The target is a DUF5615 family PIN-like protein from Haliscomenobacteraceae.

Target sequence: MKFIIDAHLPKVVCTYFIELGHEAIHTSDLMLGNKTTDQDITKTADEENAVVISKDSDFYHSFLLFRKPPKLILVKVGNMKLAEVKALFHREAGQLLDLLGNHDLIELHKDQIIAID

Starting antibody Fv, with heavy (HC) and light (LC) chains each numbered sequentially: VH: QVQLVQSGAEVKKPGASVKVSCKAFGYTFTKHNIHWVRQAPGQGLEWVGWINPDLDITKYAQKFQGRVTMTRDTSISTAYMELSRLRSDDTAVYYCARAEQIFFTYYFLVWGQGTMVTVSS VL: DIQMTQSPSSVSASVGDRVTIACRASQDISNYLNWYQQRPGKAPQLLIYATDKLQSGVPSRFSGSGSGTDFTLTINSLQPEDFATYYCQQHRFNRYTFGGGTKLEIK

Modelled complex:
């Protein structure tokens, strides 16, 4: 699978999916960096059949209205410290991959993973 | 402008190690992966690996796994490639290159000048 | 790692000729294929990225095509500065492989 991780999430999250045999990019590494728009991300995710991972509810609303991005992990962890967010993704990456096999919209919470569709 | 400057030529004996440096100028060093590519005399290009300077994460071509180590020093914007247990067929020019990225597309625009490493008895 | 087979290994051609260089991947690489030009004693220079996208400043006589496993670089109306070595390079899964190169020589 291909993953686009939004700039508000740690770059190391990409490595957890890469280590499991997938492709992942972080928007801060792109030529436009943090100026990469949600529209650019959504368009590319649709074209590449990529999963967007973000805290931003604008992707959730776009998914509901247009089914774009084609797959979304919405991160709902509140103000967790950076180290805790890294640990959460490290622990849960395998289960997220499993759920993405049958689901297009997933919410990642501190203590649970919820498949919405 | 964006520039990569490499260390000077090296002559080594078989079994030794070599460490080549690549100093970055004109950009935020941690924002781009640094790749190493070598070229034996009269031969083609061969990818050795890359390092992510921010996360200190590496990926090596299978051929070099176990013999190559890529490191960096972010305080001086410098990447390093160390190749151990040298043999005569490691004689090559070693280039560093900065990766450009447009989503899932990667390519090299900026290259270092190359470092000749000669392995001979 | 994914292997790249590049052909021919060398071509002799004249100024004004049309040259086609092929590159084949050992497995599907989508459109993750770049072309580089290298002059003797110099570092490679990017010509084309993502199979068919021309890098800024590269003349329009260069073009790329293909998908999946089979890719082509075409140079229309060769110029004196085009006599160099050409490499394809794949980058799928953030791992990199160059083709063996094609040396384009003056006839």
């Amino acid at each position: 699978m291909k993953f686009i991780i939004d700039a508000h999430l740690p770059k190391v999250v990409c490595t957890y999916f890469i280590e499991l045999g997938h492709e992942a990019i972080h928007t801060s590494d792109l030529m436009l960096g943090n100026k990469t728009t949600d529209q650019d991300i959504t368009k590319t995710a649709d074209e590449e059949n990529a999963v967007v991972i973000s805290k931003d509810s604008d992707f959730y609303h776009s998914f509901l209205l247009f089914r774009k991005p084609p797959k979304l992990i919405l991160v709902k962890v509140g103000n967790m410290k950076l180290a805790e967010v890294k640990a959460l993704f490290h622990r849960e990456a395998g289960q997220l991959l499993d759920l993405l096999g049958n689901h297009d919209l997933i919410e990642l919470h501190k203590d649970q993973i919820i498949a919405i569709d | 402008q964006v520039q990569l400057v490499q260390s000077g030529a090296e002559v080594k004996k078989p079994g030794a190690s070599v460490k080549v440096s690549c100093k970055a100028f004109g950009y935020t060093f941690t924002k781009h992966n640094i790749h190493w590519v070598r070229q034996a005399p009269g031969q083609g290009l061969e990818w050795v690996g890359w390092i992510n300077p921010d996360l200190d994460i590496t990926k090596y071509a299978q051929k070099f796994q176990g013999r190559v180590t890529m490191t960096r020093d972010t305080s001086i914007s410098t990447a390093y490639m160390e190749l151990s247990r040298l043999r005569s067929d490691d004689t090559a020019v070693y280039y560093c290159a900065r990766a450009e990225q447009i989503f899932f597309t990667y390519y090299f625009l900026v290259w270092g000048q190359g470092t000749m490493v000669t392995v001979s008895s | 790692d994914i292997q790249m087979t590049q052909s021919p290994s060398s071509v002799s051609a004249s100024v004004g000729d049309r040259v086609t260089i092929a590159c084949r991947a050992s497995q599907d690489i989508s459109n993750y294929l770049n072309w580089y030009q290298q002059r003797p004693g110099k570092a490679p220079q990017l010509l084309i990225y993502a199979t068919d996208k021309l890098q800024s400043g590269v003349p329009s006589r260069f073009s790329g095509s293909g998908s999946g496993t089979d890719f082509t670089l075409t140079i229309n109306s060769l110029q004196p500065e085009d006599f160099a070595t050409y490499y394809c390079q794949q980058h799928r899964f953030n791992r990199y492989t160059f083709g063996g190169g094609t040396k384009l020589e003056i006839k």

All structures and binding effects here are computed rather than measured, so they may be mistaken.

The first round makes the edit LC F93→N in CDR-L3, where the phenylalanine rests against target E23. The edit is predicted to be strongly beneficial and is carried forward. The asparagine only grazes E23, but contacts appear elsewhere: HC D54 against target K11, HC I57 against target I18, and HC F103 against target I4. A bulky, oily ring is a poor partner for a carboxylate, and removing it may let the other loops settle more closely.

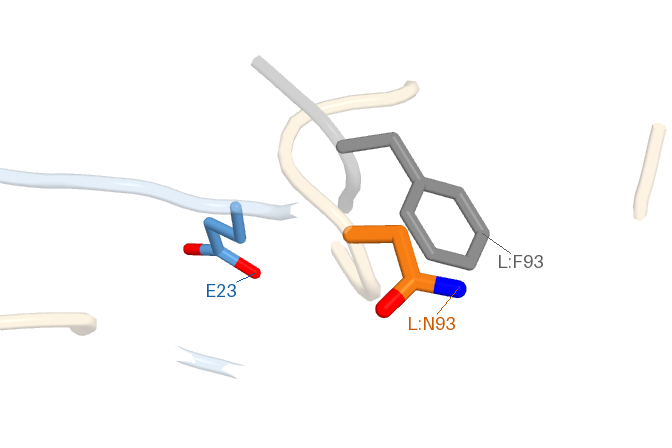
LC F93→N beside target E23, with the old side chain in gray, the new one in orange and the target in blue. Here and below, any dashes link polar atoms that lie close in one sampled model; the text goes by what most predictions agree on, which may be fewer bonds.

Round 2 tries HC F103→D in CDR-H3. This ring lies against target I4, I25, L30, D40, I41 and T44, a largely nonpolar patch. Compared with the best design so far, the variant is disfavored by the calculation. The binder shifts, D103 hydrogen bonds with the backbone of target D29 and M31, and HC D54 trades its salt bridge with target K11 for one with K86. The new polar bonds apparently do not repay the lost packing.

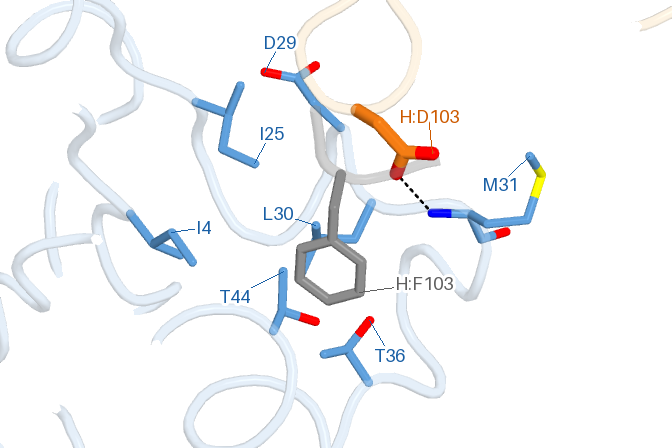
HC F103→D among target I4, I25, D29, L30, M31 and T44.

Round 3 pairs HC T30→W in CDR-H1 with HC F104→I in CDR-H3. T30 scarcely reaches target K11, while F104 nestles among target K2, I4, E23, I25, E48 and A50. The pair is expected to hurt badly, and the binder can no longer be placed reliably. Isoleucine may fail to fill the ring's space, or tryptophan may crowd the edge, but their effects cannot be separated.

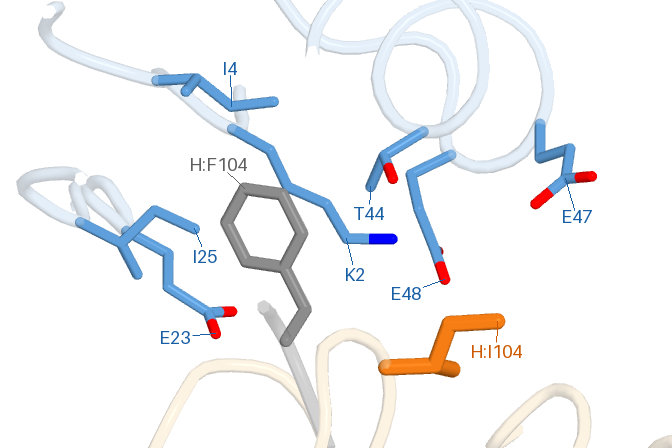
HC F104→I, laid onto the earlier design's pose, with target K2, I4, E23, I25 and E48.

In round 4 the edit is HC L55→Y, at a CDR-H2 leucine that leans on K11 and V12 of a target helix. The calculation strongly disfavors it. Tyrosine keeps those contacts, reaches target T15 and hydrogen bonds to the V12 backbone. However, HC D54 loses its packing against target K11, HC I57 leaves target I18, and HC Y106 loses its hydrogen bond to target E23. The larger side chain seems to gain its own contacts at the expense of the surrounding fit.

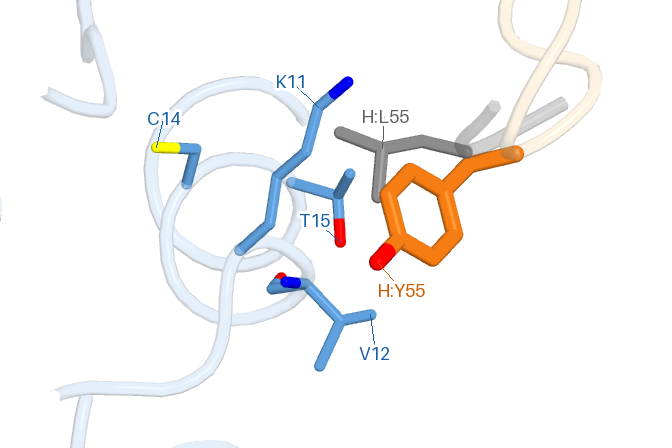
HC L55→Y next to target K11, V12, C14 and T15.

Round 5 makes HC F103→I, replacing the ring that covers target I4, I25, L30, D40, I41 and T44. This is predicted to be deleterious. Isoleucine touches only target T44 and E48, and nearby HC Q101 comes away from target L30. Being hydrophobic is probably not enough here, since a short, branched side chain cannot span the patch as a flat ring does.

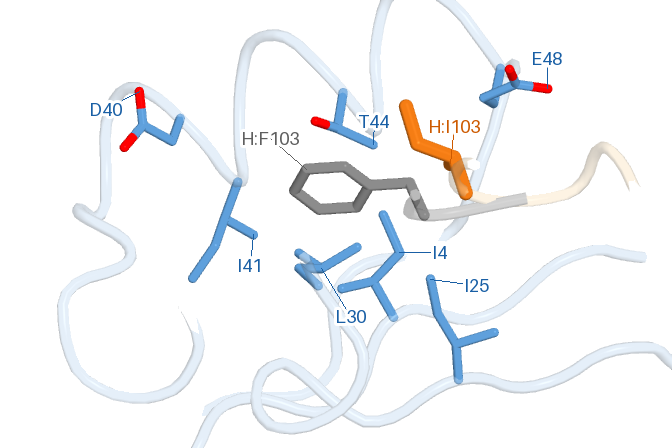
HC F103→I with target I4, I25, L30, I41, T44 and E48.

Round 6 combines HC F103→G and HC T105→Y. The first removes the side chain from that same patch, and the second alters a CDR-H3 residue with no lasting target contact. Together they are expected to hurt greatly, and no dependable model of the complex results. Glycine gives up packing and adds flexibility, while tyrosine adds bulk, so either could unsettle the loop.

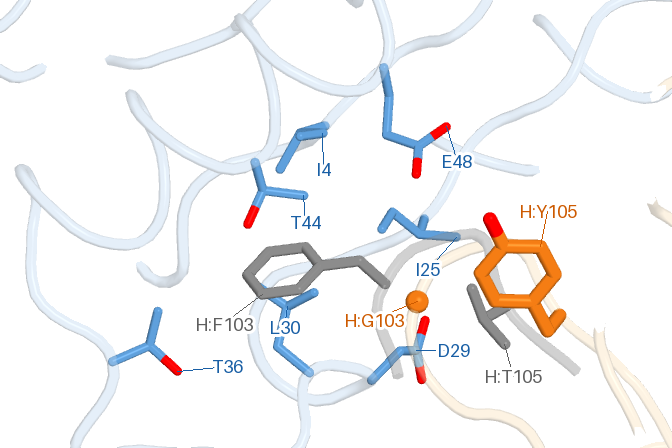
HC F103→G and HC T105→Y near target I4, I25, L30, T44 and E48.

Round 7 brings HC Q101→L and HC Y106→F, both in CDR-H3. Q101 lies against target L30, and Y106 hydrogen bonds to target E23. The combination is predicted to be strongly deleterious. Leucine contacts target I25, D29 and L30 and makes a backbone hydrogen bond with M31, while F106 merely brushes target I25. Removing polar groups near the target's acidic residues may be costly, but the contacts do not clearly explain so large a drop.

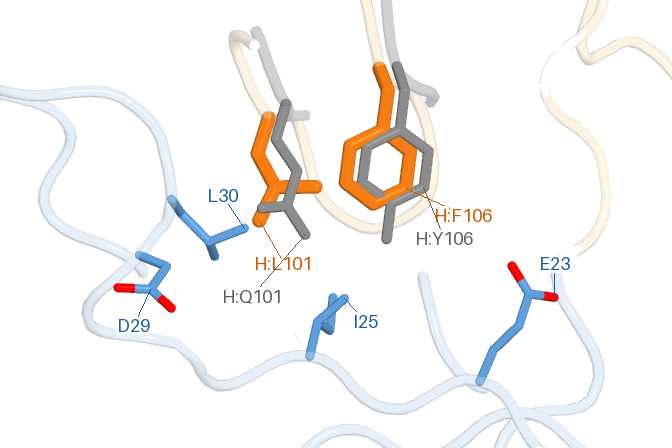
HC Q101→L and HC Y106→F with target E23, I25, D29 and L30.

Round 8 edits CDR-H2 with HC N52→D and HC I57→L. N52 is just within reach of target K11, and I57 sits on target T15 and I18. The calculation favors the pair, and both edits join LC N93 in the best design so far. D52 forms a salt bridge with K11, despite lying near the like charge of target D29, and L57 keeps the isoleucine's partners. Added attraction to the lysine is a plausible reason, although leucine's shape may contribute too. Some contacts lapse, including the bond from HC Y106 to target E23, which suggests that this bond is dispensable.

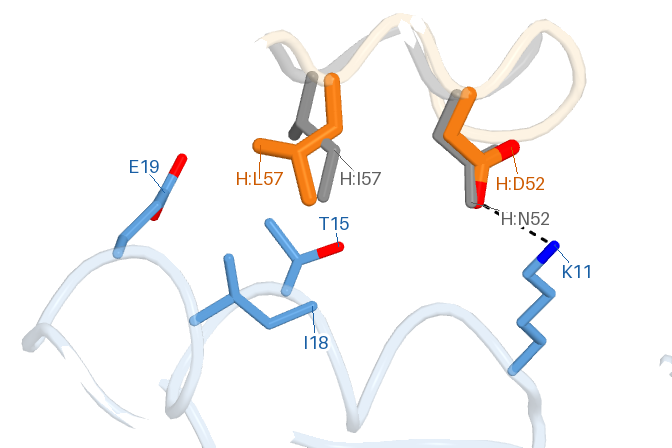
HC N52→D and HC I57→L beside target K11, T15, I18 and E19.

Round 9 introduces positive charges with HC Q101→K and HC Y106→R. Q101 still rests on target L30, and Y106 now only skims target E23 and I25. These edits are expected to hurt. Lysine exchanges the L30 contact for a salt bridge with target D29, while arginine hardly meets I25 and makes no bridge to E23. Charged groups pay a price for shedding water, which the new pairing may not cover.

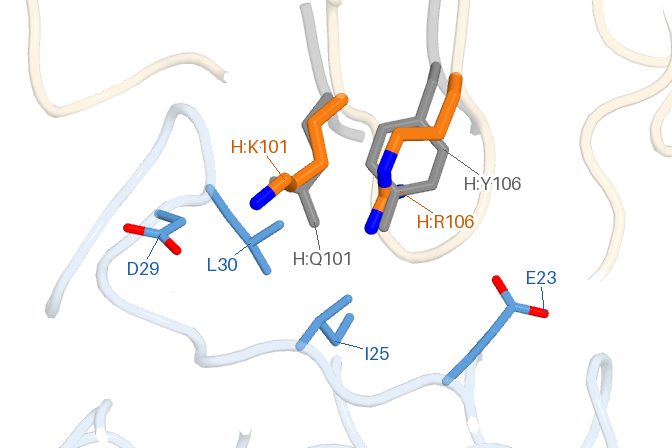
HC Q101→K and HC Y106→R near target E23, I25, D29 and L30.

Round 10 tests HC F103→G alone, with the ring now contacting target I25, L30, T36, D40, I41 and T44. The edit is predicted to be deleterious. Glycine retains only faint contact with I25 and L30, and HC Q101 also loses target L30. As with aspartate and isoleucine, the likely cost is leaving the patch uncovered. The steeper drop in round 6 hints that HC T105→Y added harm, though the parent design differed.

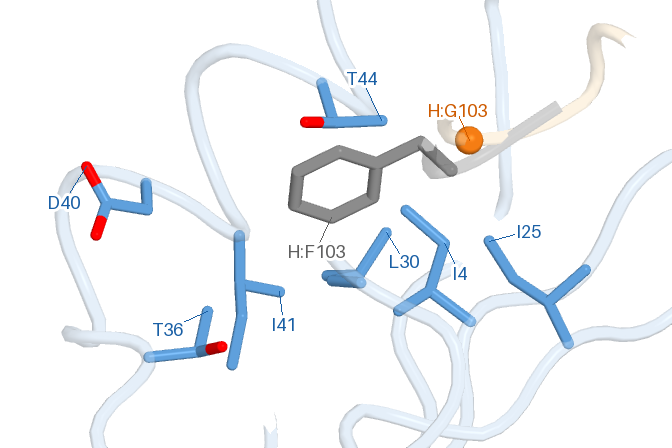
HC F103→G with target I25, L30, T36, D40, I41 and T44.

Round 11 couples the reversion HC L57→I with LC Y32→F in CDR-L1. L57 touches target T15 and I18, while Y32 lies along target K2 and hydrogen bonds to both K2 and E48. The variant is strongly disfavored by the calculation. F32 stays against K2 but has no hydroxyl to make those bonds, and I57 keeps T15 without I18. The missing hydrogen bonds are a reasonable suspect, though the reversion may share the blame.

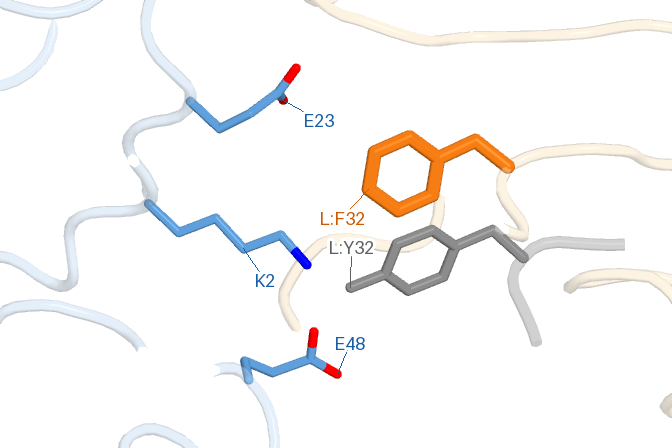
LC Y32→F beside target K2, E23 and E48.

Round 12 makes HC T105→P, at a position that has no persistent contact with the target. The predicted effect is strongly deleterious. Proline makes no lasting contact either, yet the interface rearranges. Its CDR-H3 neighbors gain contacts, while HC D54 loses its salt bridge to target K11, HC L57 leaves target I18, and HC K31 loses its hydrogen bond to the backbone of target S28. Proline restricts the backbone, so it may reshape the loop and alter how the other loops meet the target.

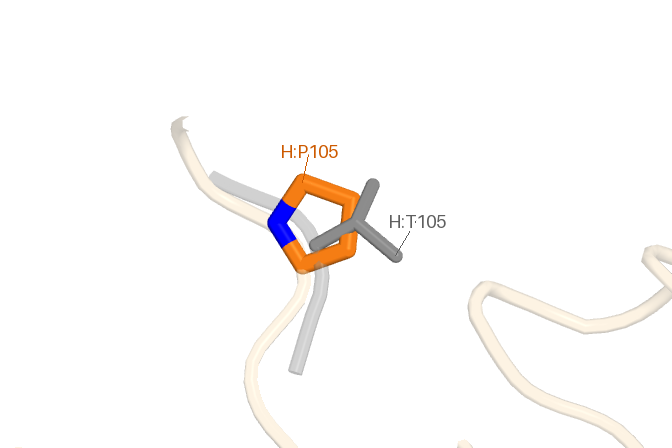
HC T105→P, with no target residue close enough to be drawn.

In round 13, HC F104→E accompanies HC Y106→R. F104 is surrounded by target K2, I4, E23, I25, E48 and A50, whereas Y106 makes only glancing contact with E23 and I25. The edits are expected to hurt severely, and the binder's position becomes uncertain. Glutamate would put a negative charge among nonpolar side chains and close to target E23 and E48. That is a likely mismatch, although the arginine may also contribute.

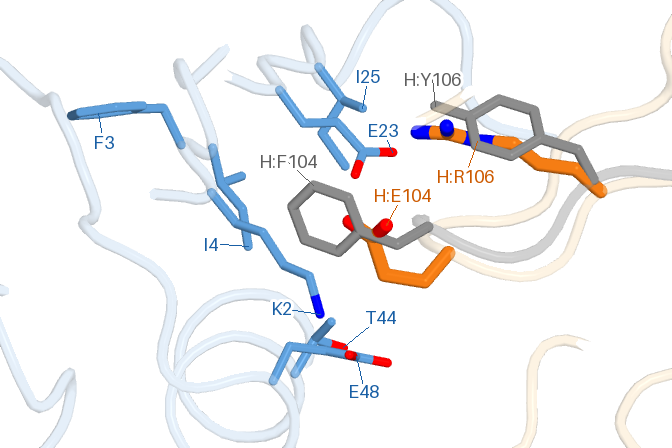
HC F104→E and HC Y106→R, laid onto the earlier design's pose, with target K2, I4, E23, I25 and E48.

Round 14 joins HC D52→E to HC L55→Y. D52 holds a salt bridge with target K11, and L55 lies on target K11 and V12. The calculation disfavors this pair. Glutamate keeps the charge but loses the bridge, suggesting that side-chain length matters. Tyrosine again adds target T15 and a bond to the V12 backbone without a predicted net gain. Since it was disfavored alone in round 4, the drop cannot be pinned on glutamate.

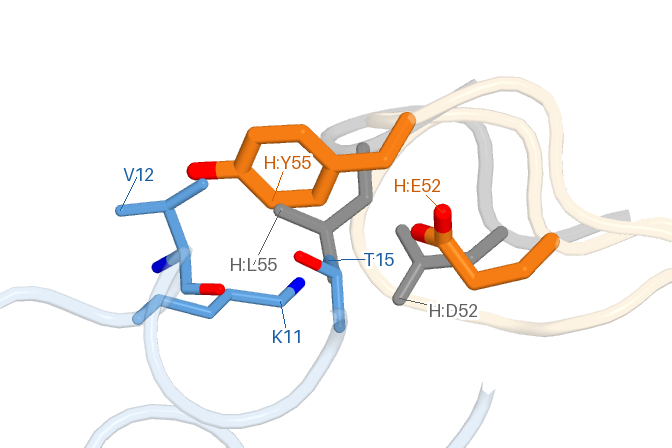
HC D52→E and HC L55→Y next to target K11, V12 and T15.

Round 15 tries HC F104→T with LC Y32→H. Both original rings meet target K2 and E48, with Y32 supplying hydrogen bonds and F104 also covering target I4, E23, I25 and A50. The pair is predicted to be highly deleterious, and it yields no trustworthy arrangement of the complex. Shrinking both side chains probably removes too much support from one region, though neither edit is tested alone.

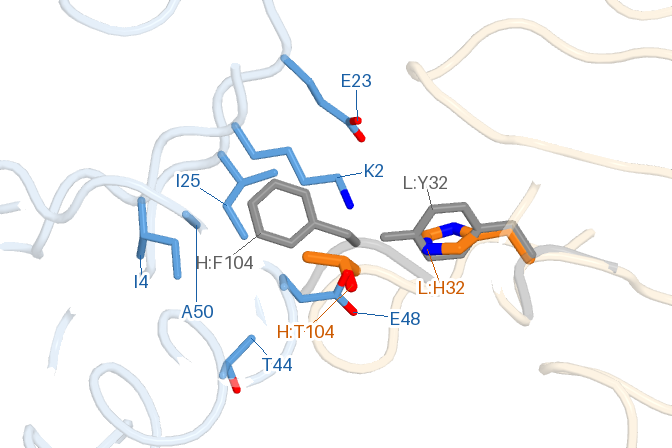
HC F104→T and LC Y32→H, laid onto the earlier design's pose, with target K2, I4, I25, E48 and A50.

Round 16 combines HC F104→E with HC Y106→F, changing the ring seated by target I4, I25 and A50 and the tyrosine at the fringe of target E23 and I25. The calculation strongly disfavors the result and cannot place the binder with confidence. Position 106 stays aromatic this time, yet the outcome matches round 13, which points toward the shared glutamate as the main problem without proving it.

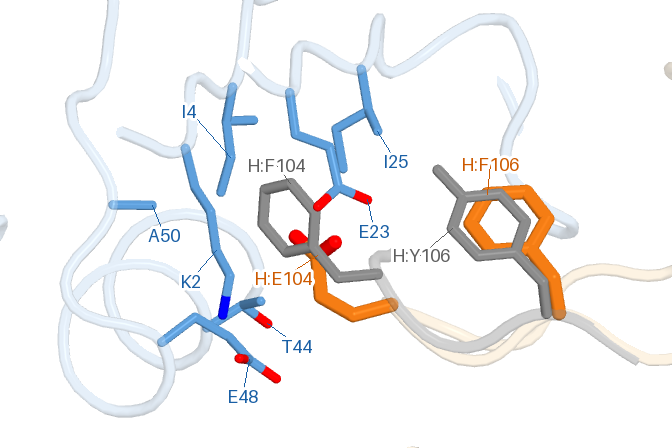
HC F104→E and HC Y106→F, laid onto the earlier design's pose, with target I4, E23, I25, E48 and A50.

Round 17 makes HC F104→Y, adding a hydroxyl to the ring that sits among target K2, I4, E23, I25, E48 and A50. This is expected to hurt a great deal. Tyrosine hydrogen bonds to the backbone of target F3 and picks up A24, but loses I4 and A50. The binder moves, and the salt bridge from HC D54 to target K11 breaks. The site seems unable to accept the hydroxyl without displacing the ring.

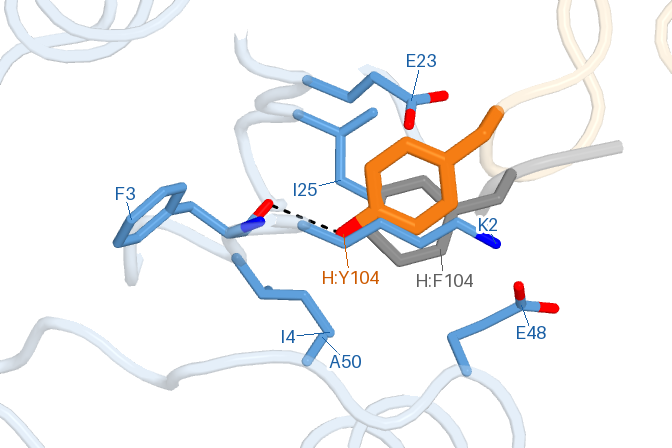
HC F104→Y among target K2, F3, I4, E23, I25, E48 and A50.

The best design overall comes from round 8 and carries LC F93→N, HC N52→D and HC I57→L. It is strongly favored over the start, and its interface is modelled with confidence.

Final sequence: VH: QVQLVQSGAEVKKPGASVKVSCKAFGYTFTKHNIHWVRQAPGQGLEWVGWIDPDLDLTKYAQKFQGRVTMTRDTSISTAYMELSRLRSDDTAVYYCARAEQIFFTYYFLVWGQGTMVTVSS VL: DIQMTQSPSSVSASVGDRVTIACRASQDISNYLNWYQQRPGKAPQLLIYATDKLQSGVPSRFSGSGSGTDFTLTINSLQPEDFATYYCQQHRNNRYTFGGGTKLEIK

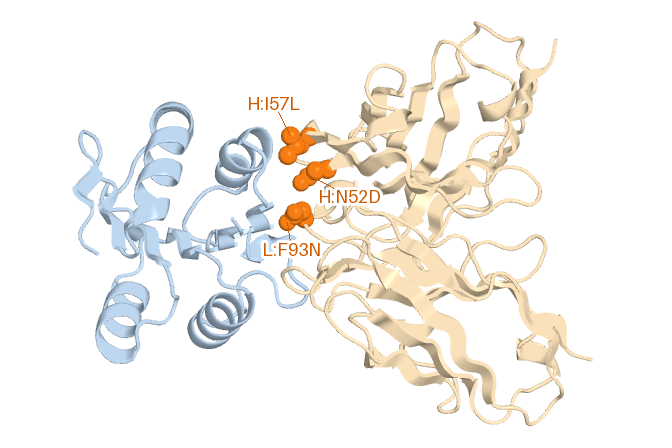
The whole final complex, with the target in pale blue, the binder in pale orange and the side chains that differ from the start as orange spheres.

For this target, the predictions favor an interface built around the phenylalanines of CDR-H3. HC F103 spans the patch around target I25, L30, I41 and T44, and HC F104 fits beside target I4, I25 and A50. Every variant replacing either ring is disfavored, and at 104 even tyrosine is a poor substitute.

Around that core, the predictions favor aspartates at HC 52 and 54 facing target K11, and leucines at HC 55 and 57 along the helix bearing target V12, T15 and I18. They also favor a tyrosine at LC 32 that can hydrogen bond to target K2 and E48, and a small, polar asparagine over phenylalanine at LC 93. The preferences at HC 52, HC 57 and LC 32 rest on paired edits, and HC 54 is never varied.

The calculations argue against tyrosine at HC 55, proline at HC 105, and making HC Q101 and Y106 jointly more oily or positively charged. They repeatedly disfavor variants that gain a local hydrogen bond or salt bridge while giving up packing already in place.